Researcher: The target is the Inhibitor I9 domain-containing protein from Agaricales.

Target sequence: MVVFKDSATKDQIEEYVNNVHANGGKVTHRYDIINGFAAHLPDNFMSNLQGDDLIESIEPDGIVTTQ

Starting minibinder sequence: GPSLENMSPAGRRLARRLRRQWRRELREARRLAEQFRRLVEARGGSPEDLEALAAIRNVLRALAHIANAPRAPTPDAFRIIRKFMRKVRELIRQ

Structure prediction before any mutation:
């Protein structure tokens, strides 16, 4: 589960969703109430997320993903 | 990610405390969600209320999976569930 800061705009979050898909990942659930989503991510994409100032929290074990 | 079996005894004790704390947080999150559901039922739920109920159920499902994970919840997991509870409390106040 990836959760964005409240300062992240809807457009910025949508750009992340598009980047996940463009890089071979899959957003499986949207959690708009908390500004978040669940996704299956390529390995290198996870480290890019961890460095991003727009992201508040990343929880790997709460994600229901498709293979 | 590392599992509980690869931890020191002190690490295992901390993980058990964090799992107990997580279950308490999840019970409170479910209690707040039920409080909101009853409010929506009492006020003749709008389309927005019904969407919020569905969104709440989806987040609770995801948070419940953390309770069943082979490792202790991270600080980020606690930030997520606490943010979720803040948002539900805001909905209740509306």
């Amino acid at each position: 589960m990836v959760v964005f800061k409240d300062s992240a705009t809807k457009d910025q979050i949508e750009e992340y969703v598009n980047n996940v898909h463009a890089n071979g990942g899959k957003v499986t659930h949207r959690y708009d109430i908390i500004n978040g989503f669940a996704a299956h991510l390529p390995d290198n994409f996870m480290s890019n997320l961890q460095g991003d100032d727009l992201i508040e929290s990343i929880e790997p074990d709460g994600i229901v993903t498709t293979q | 990610g590392p599992s509980l079996e690869n931890m020191s005894p002190a690490g295992r004790r901390l993980a058990r405390r964090l799992r107990r704390q997580w279950r308490r947080e999840l019970r409170e999150a479910r209690r707040l969600a039920e409080q909101f559901r009853r409010l929506v039922e009492a006020r003749g739920g709008s389309p927005e209320d019904l969407e919020a109920l569905a969104a709440i159920r989806n987040v609770l499902r995801a948070l419940a999976h953390i309770a069943n994970a082979p490792r202790a919840p991270t600080p980020d997991a606690f930030r997520i569930i606490r943010k979720f509870m803040r948002k539900v409390r805001e909905l209740i106040r509306q």

Modeller: All structures and binding outcomes discussed here are computed predictions, not measurements.

Researcher: Would ordering K83→P give me a better binder than I have now?

Modeller: No, it is predicted to be far worse. From the binder's third helix, K83 forms salt bridges with target D6 and E56, hydrogen-bonds to the backbone of F4 and I34, and rests against V3 and I34. With proline, no reliable bound arrangement emerges. Proline lacks lysine's reach and charge and tends to break helices, so either problem could contribute. K83 stays.

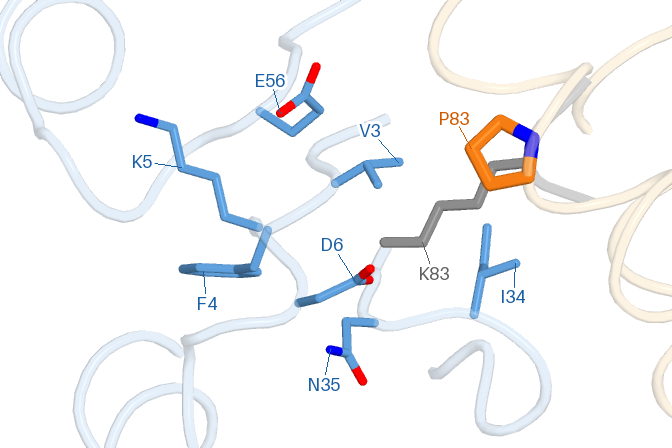
K83→P, with the old side chain in gray, the new one in orange, and target residues including V3, F4, D6, I34 and E56 in blue. Dashes in these pictures mark polar contacts in a single prediction; the text follows the consensus of the predictions, so the two can differ.

Researcher: Does S3→P compromise binding relative to the working design?

Modeller: No, the predictions roughly match. This position lies in a loop near the binder's N-terminus, where neither residue keeps contact with the target. That probably makes proline easy to accommodate, but the replacement is not carried forward.

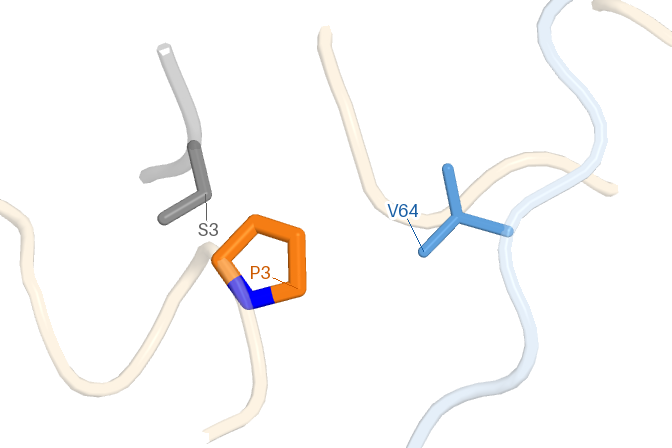
S3→P, shown with target V64.

Researcher: Does I80→F make the binder stickier?

Modeller: No, it is predicted to be far less sticky. I80, in the third helix, nestles against target M1, V3 and S57, whereas the phenylalanine variant cannot be placed on the target with confidence. Both side chains are hydrophobic, which suggests that the rigid ring has the wrong size or shape for this spot. I80 stays.

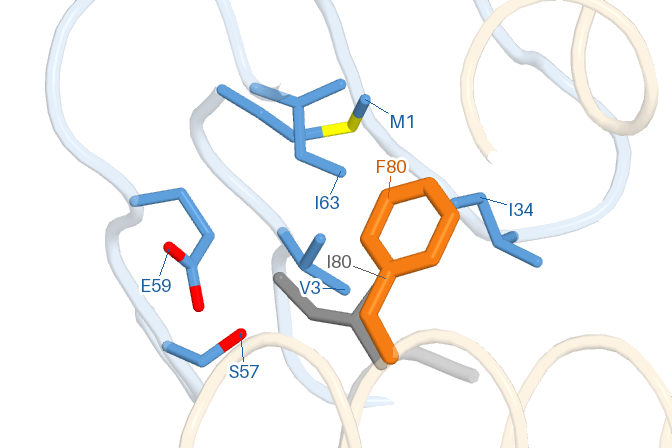
I80→F amid target residues including M1, V3 and S57.

Researcher: With H65→R, would you call the result a stronger or weaker binder?

Modeller: Stronger, by prediction, and it becomes the working design. In the second helix, H65 only grazes target D61, and R65 only grazes target H29. A longer, positively charged side chain might suit a surface with acidic residues nearby, but these faint contacts do not explain the gain.

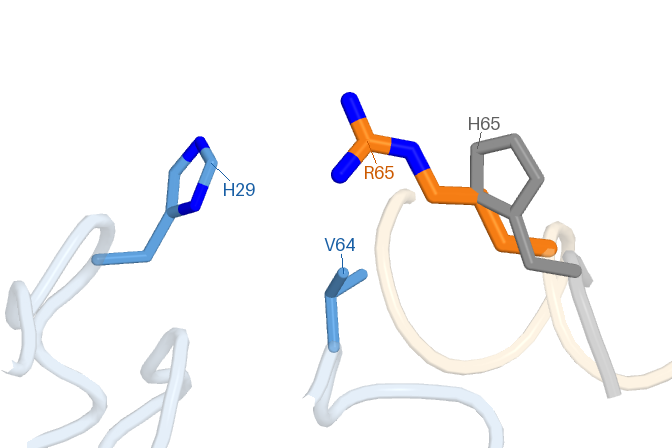
H65→R, shown with target H29 and V64.

Researcher: True or false: the T74→V variant and the working design bind about equally?

Modeller: False; the variant is predicted to bind worse, so T74 stays. In the loop before the third helix, threonine lies against target E59 and hydrogen-bonds to it. Valine is similar in shape but has no hydroxyl, and bonds to E59 only through its backbone. Nearby, binder D76 gains a backbone hydrogen bond to target S57, but loses its packing against S57 and I58 and its bond to the I58 backbone. The hydroxyl may help seat this whole stretch.

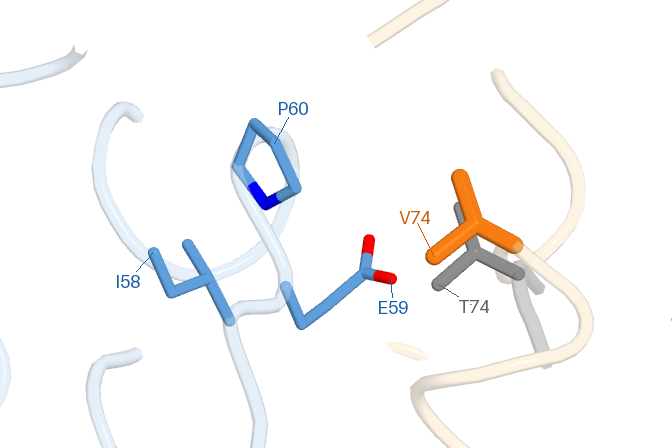
T74→V beside target I58, E59 and P60.

Researcher: What happens to binding in the V59→W variant?

Modeller: It is expected to go down. V59, in the second helix, leans on target Y31. Tryptophan also reaches M1, V3 and I34 and hydrogen-bonds to the backbone of D32 and I34, while other contacts appear elsewhere. However, binder K83 loses its packing against target V3 and its bonds to the F4 and I34 backbone. The large ring seems to crowd out interactions worth more than those it adds, and V59 stays.

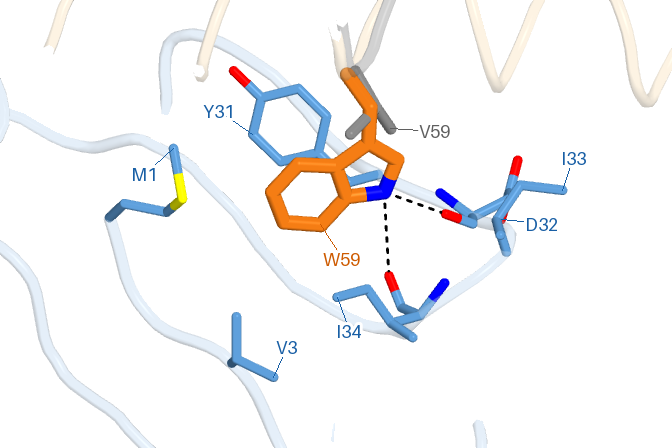
V59→W with target M1, V3, Y31, D32, I33 and I34.

Researcher: Would T74→I give me a better binder?

Modeller: No, the prediction is for a worse one, and it is set aside. Like valine, isoleucine holds target E59 only through its own backbone, giving up threonine's side-chain bond and packing. Binder R65 gains a hydrogen bond to target Y31, while binder D76 stops packing against target I58. Extra hydrophobic bulk appears to be no substitute for the hydroxyl.

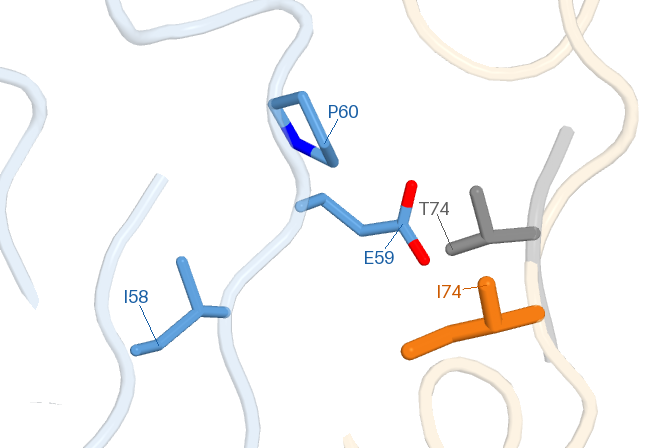
T74→I beside target I58, E59 and P60.

Researcher: Does K87→S compromise binding?

Modeller: Yes, predicted binding falls sharply, so K87 stays. This third-helix lysine forms a salt bridge with target D6 and lies against I33. Serine still touches I33 and hydrogen-bonds to its backbone, but the bridge is gone. The cost could come from the lost charge pair, the smaller nonpolar surface or serine's weaker preference for helices; this variant cannot separate them.

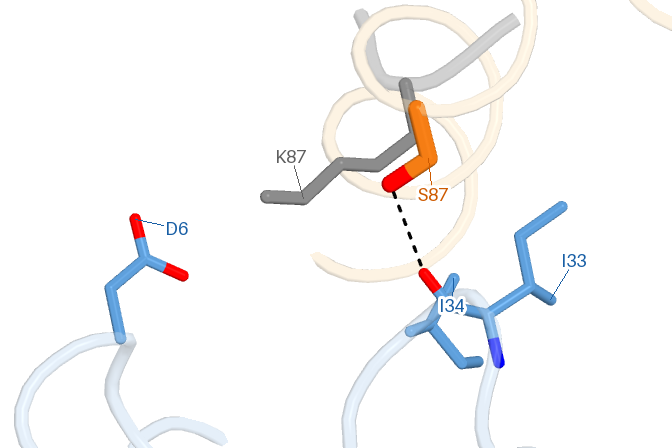
K87→S with target D6, I33 and I34.

Researcher: Does R79→K make the binder stickier to the target?

Modeller: No, it is modelled as about equally sticky. Either side chain at this third-helix position just brushes target S57, and the positive charge is conserved. Binder R65 picks up a hydrogen bond to target Y31 without evident benefit. The working design keeps R79.

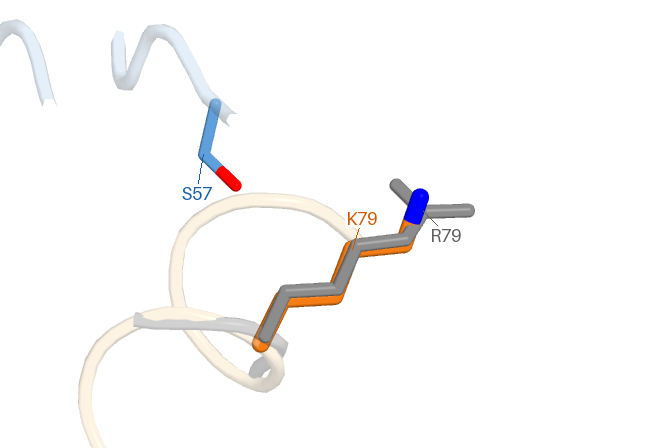
R79→K, shown with target S57.

Researcher: If W22→F were made, would the binder be stronger or weaker?

Modeller: Stronger in the prediction, so it joins H65→R in the working design. Neither aromatic residue at this first-helix position makes lasting contact with the target. The gains appear elsewhere: binder R65 hydrogen-bonds to target Y31, binder I66 meets target D61, and binder R71 settles against target P60. The smaller ring may adjust how the helices fit together, improving the binding face indirectly.

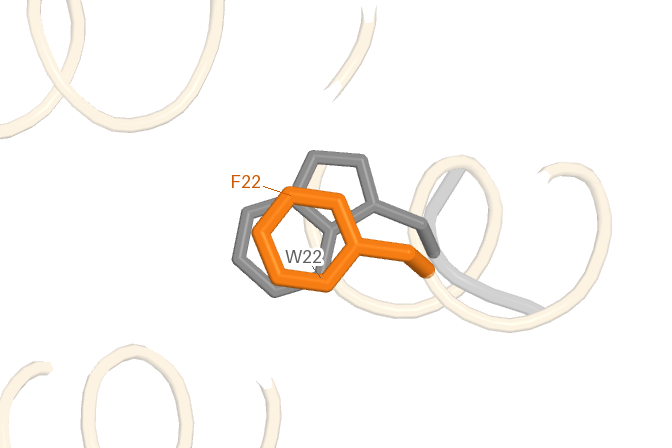
W22→F, with no target residue near enough to be drawn.

Researcher: Suppose I claim that T74→K binds about as well as the working design. True or false?

Modeller: False; its computed binding is worse. Lysine might seem a natural partner for target E59, yet no salt bridge appears. The binder's backbone bond to E59 survives, while threonine's side-chain bond and packing are lost. A short, well-placed hydroxyl apparently serves better here than a charge on a long, flexible arm. T74 stays.

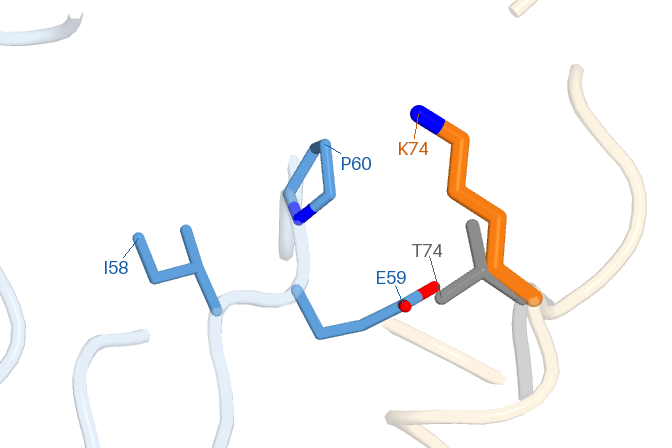
T74→K beside target I58, E59 and P60.

Researcher: What happens to binding with A55→D?

Modeller: It is expected to stay put. A55, in the second helix, has no persistent target contact. Aspartate fits against target Y31, D32 and I33 and hydrogen-bonds to the backbone of the latter two. Binder I56 and V59 also gain packing against target I33 and I34, respectively. But the new negative charge sits close to target D32, and repulsion may cancel those gains. A55 is retained.

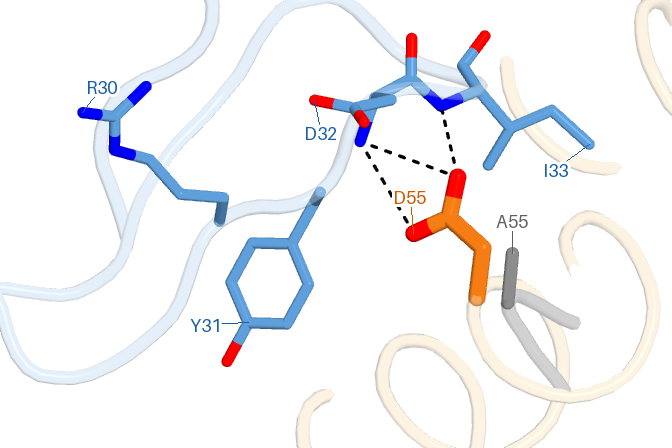
A55→D with target R30, Y31, D32 and I33.

Researcher: Would I get a better binder by ordering K83→Y?

Modeller: No, a much worse one is predicted. Tyrosine hydrogen-bonds to target D6 and touches I34, but loses the salt bridges to D6 and E56, the bonds to the target backbone and the contact with V3. Binder V59 newly meets target I34, without rescuing the variant. Since tyrosine is far more compatible with a helix than proline, this points to lysine's own interactions as important. K83 stays.

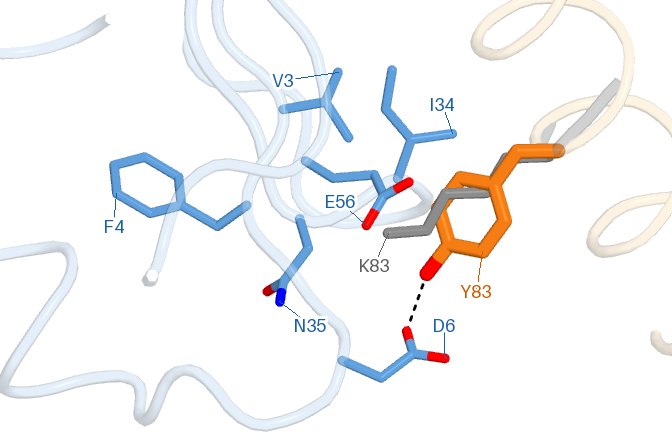
K83→Y among target V3, F4, D6, I34, N35 and E56.

Researcher: Does E34→R weaken binding relative to the working design?

Modeller: No, predicted binding is on a par. Neither residue at this position in the binder's first helix engages the target steadily, which probably explains why even a charge reversal matters little. It is not adopted.

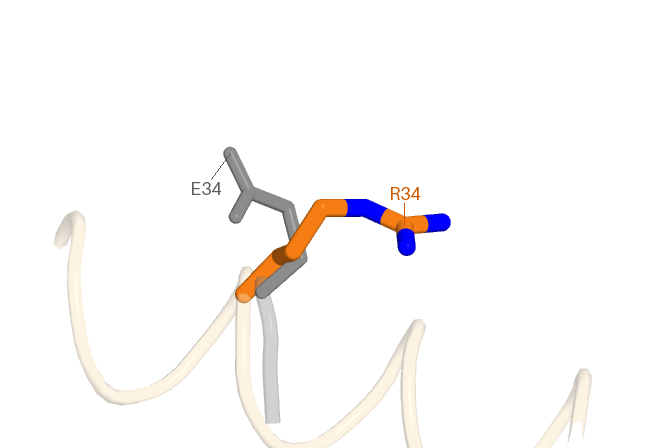
E34→R, with no target residue close enough to show.

Researcher: Is the binder any stickier with F84→L?

Modeller: No, about equally sticky, as modelled. Leucine preserves this third-helix position's contact with target I34, so an aromatic ring seems unnecessary. Binder A55 and I56 also come against target I33, and binder V59 against target I34, with no clear net gain. F84 stays.

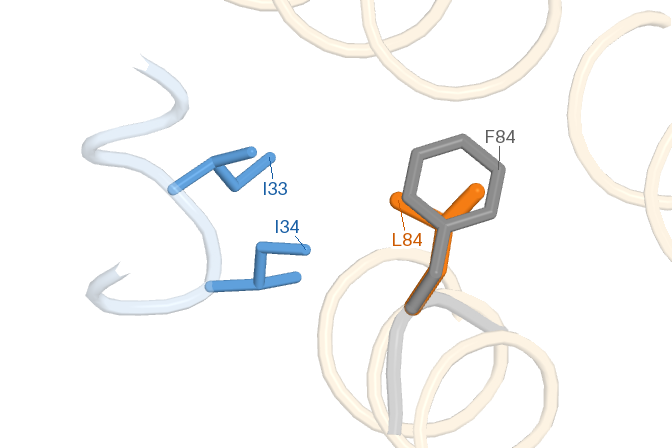
F84→L beside target I33 and I34.

Researcher: Would you call the T74→S variant stronger or weaker?

Modeller: Neither; its predicted binding is comparable. Serine loses threonine's packing against target E59 but preserves the side-chain and backbone hydrogen bonds. Set beside valine, isoleucine and lysine, it suggests that the hydroxyl matters and the methyl group is dispensable. The working design keeps threonine.

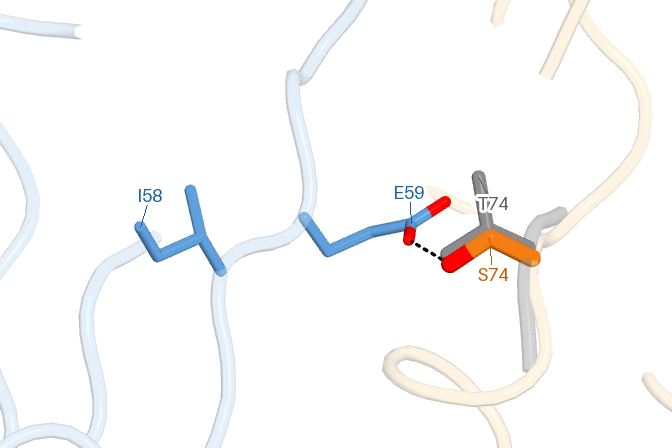
T74→S beside target I58 and E59.

Researcher: True or false: K87→V leaves binding about the same?

Modeller: True, according to the prediction, and K87 stays. Valine rests against target I33 just as lysine does, and binder A55 and V59 add contacts in that region. In this working design, K87 already lacks its salt bridge to target D6. Nonpolar contact with I33 may be what valine supplies better than serine, but the two replacements are made in different designs, so the comparison is imperfect.

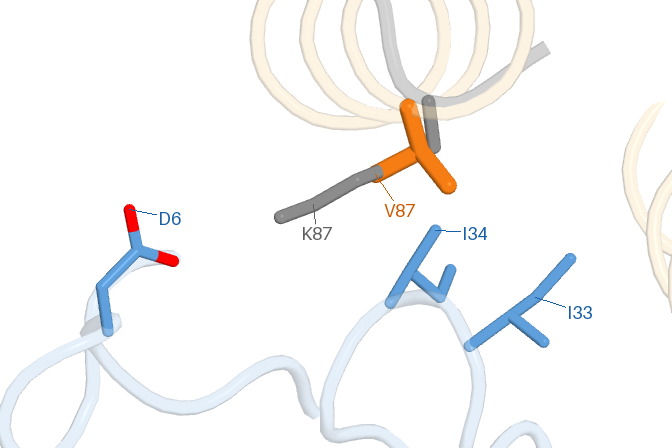
K87→V with target D6, I33 and I34.

Researcher: What does I66→L do to binding?

Modeller: Little change is expected. Both isomers reach from the second helix to target E59 and D61, so the exact branching seems unimportant. Binder N58 loses contact with target Y31 at no clear cost. I66 is retained.

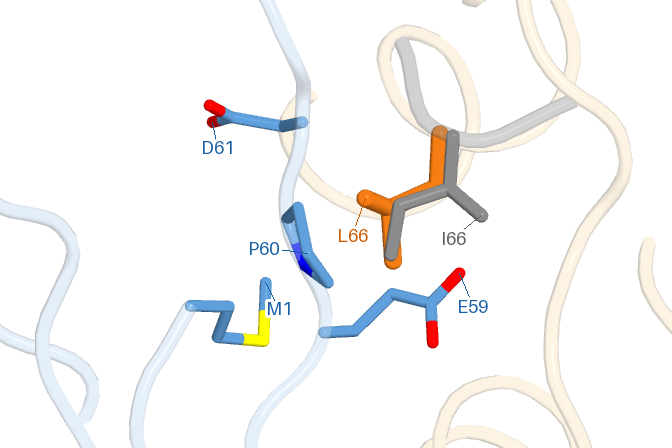
I66→L with target M1, E59, P60 and D61.

Researcher: Would ordering R71→S give me a better binder?

Modeller: No, an equivalent one by prediction. Serine gives up this loop position's contact with target P60, while binder N58 gains a hydrogen bond to the backbone of target R30. Either the P60 contact contributes little or the new bond offsets its loss. R71 stays.

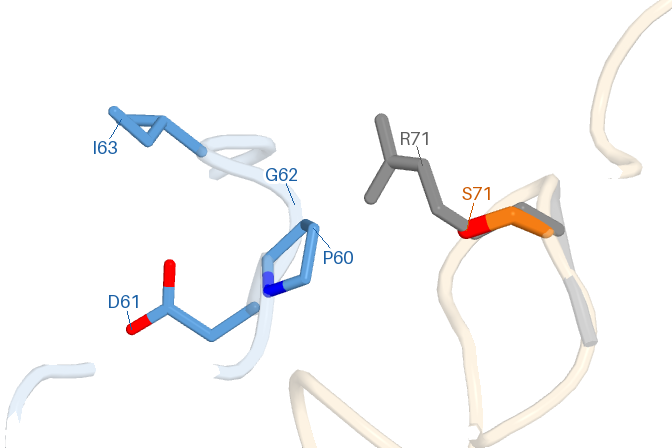
R71→S with target P60, D61, G62 and I63.

Researcher: Which design is best overall?

Modeller: The one carrying W22→F + H65→R. It is predicted to bind far better than the start, with a confidently modelled interface in which binder R65 hydrogen-bonds to target Y31 and forms a salt bridge with target D61.

Final sequence: GPSLENMSPAGRRLARRLRRQFRRELREARRLAEQFRRLVEARGGSPEDLEALAAIRNVLRALARIANAPRAPTPDAFRIIRKFMRKVRELIRQ

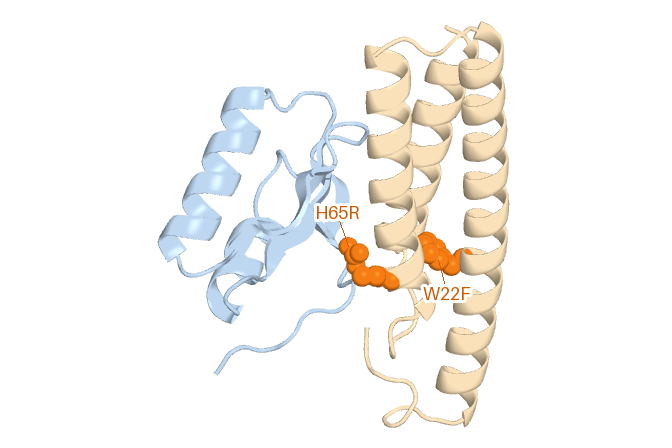
The final complex, with the target in pale blue, the binder in pale orange, and the side chains from W22→F + H65→R as orange spheres.

Researcher: What does this target want from a binder?

Modeller: The predictions favor an interface built on the binder's second and third helices and the loop between them. They favor lysine at binder position 83, reaching target D6, E56 and nearby backbone; isoleucine at 80, fitting against target M1, V3 and S57; and threonine or serine at 74, offering a hydroxyl to target E59. Arginine is preferred to histidine at 65 and, away from the interface, phenylalanine to tryptophan at 22.

There is more freedom at binder positions 84, where phenylalanine or leucine covers target I34; 87, where lysine or valine covers target I33; and 66, which takes isoleucine or leucine.

In the binder, the predictions argue against proline or tyrosine at 83, phenylalanine at 80, serine at 87 and losing the hydroxyl at 74. They also disfavor tryptophan at 59, whose added contacts seem to come at the expense of binder K83.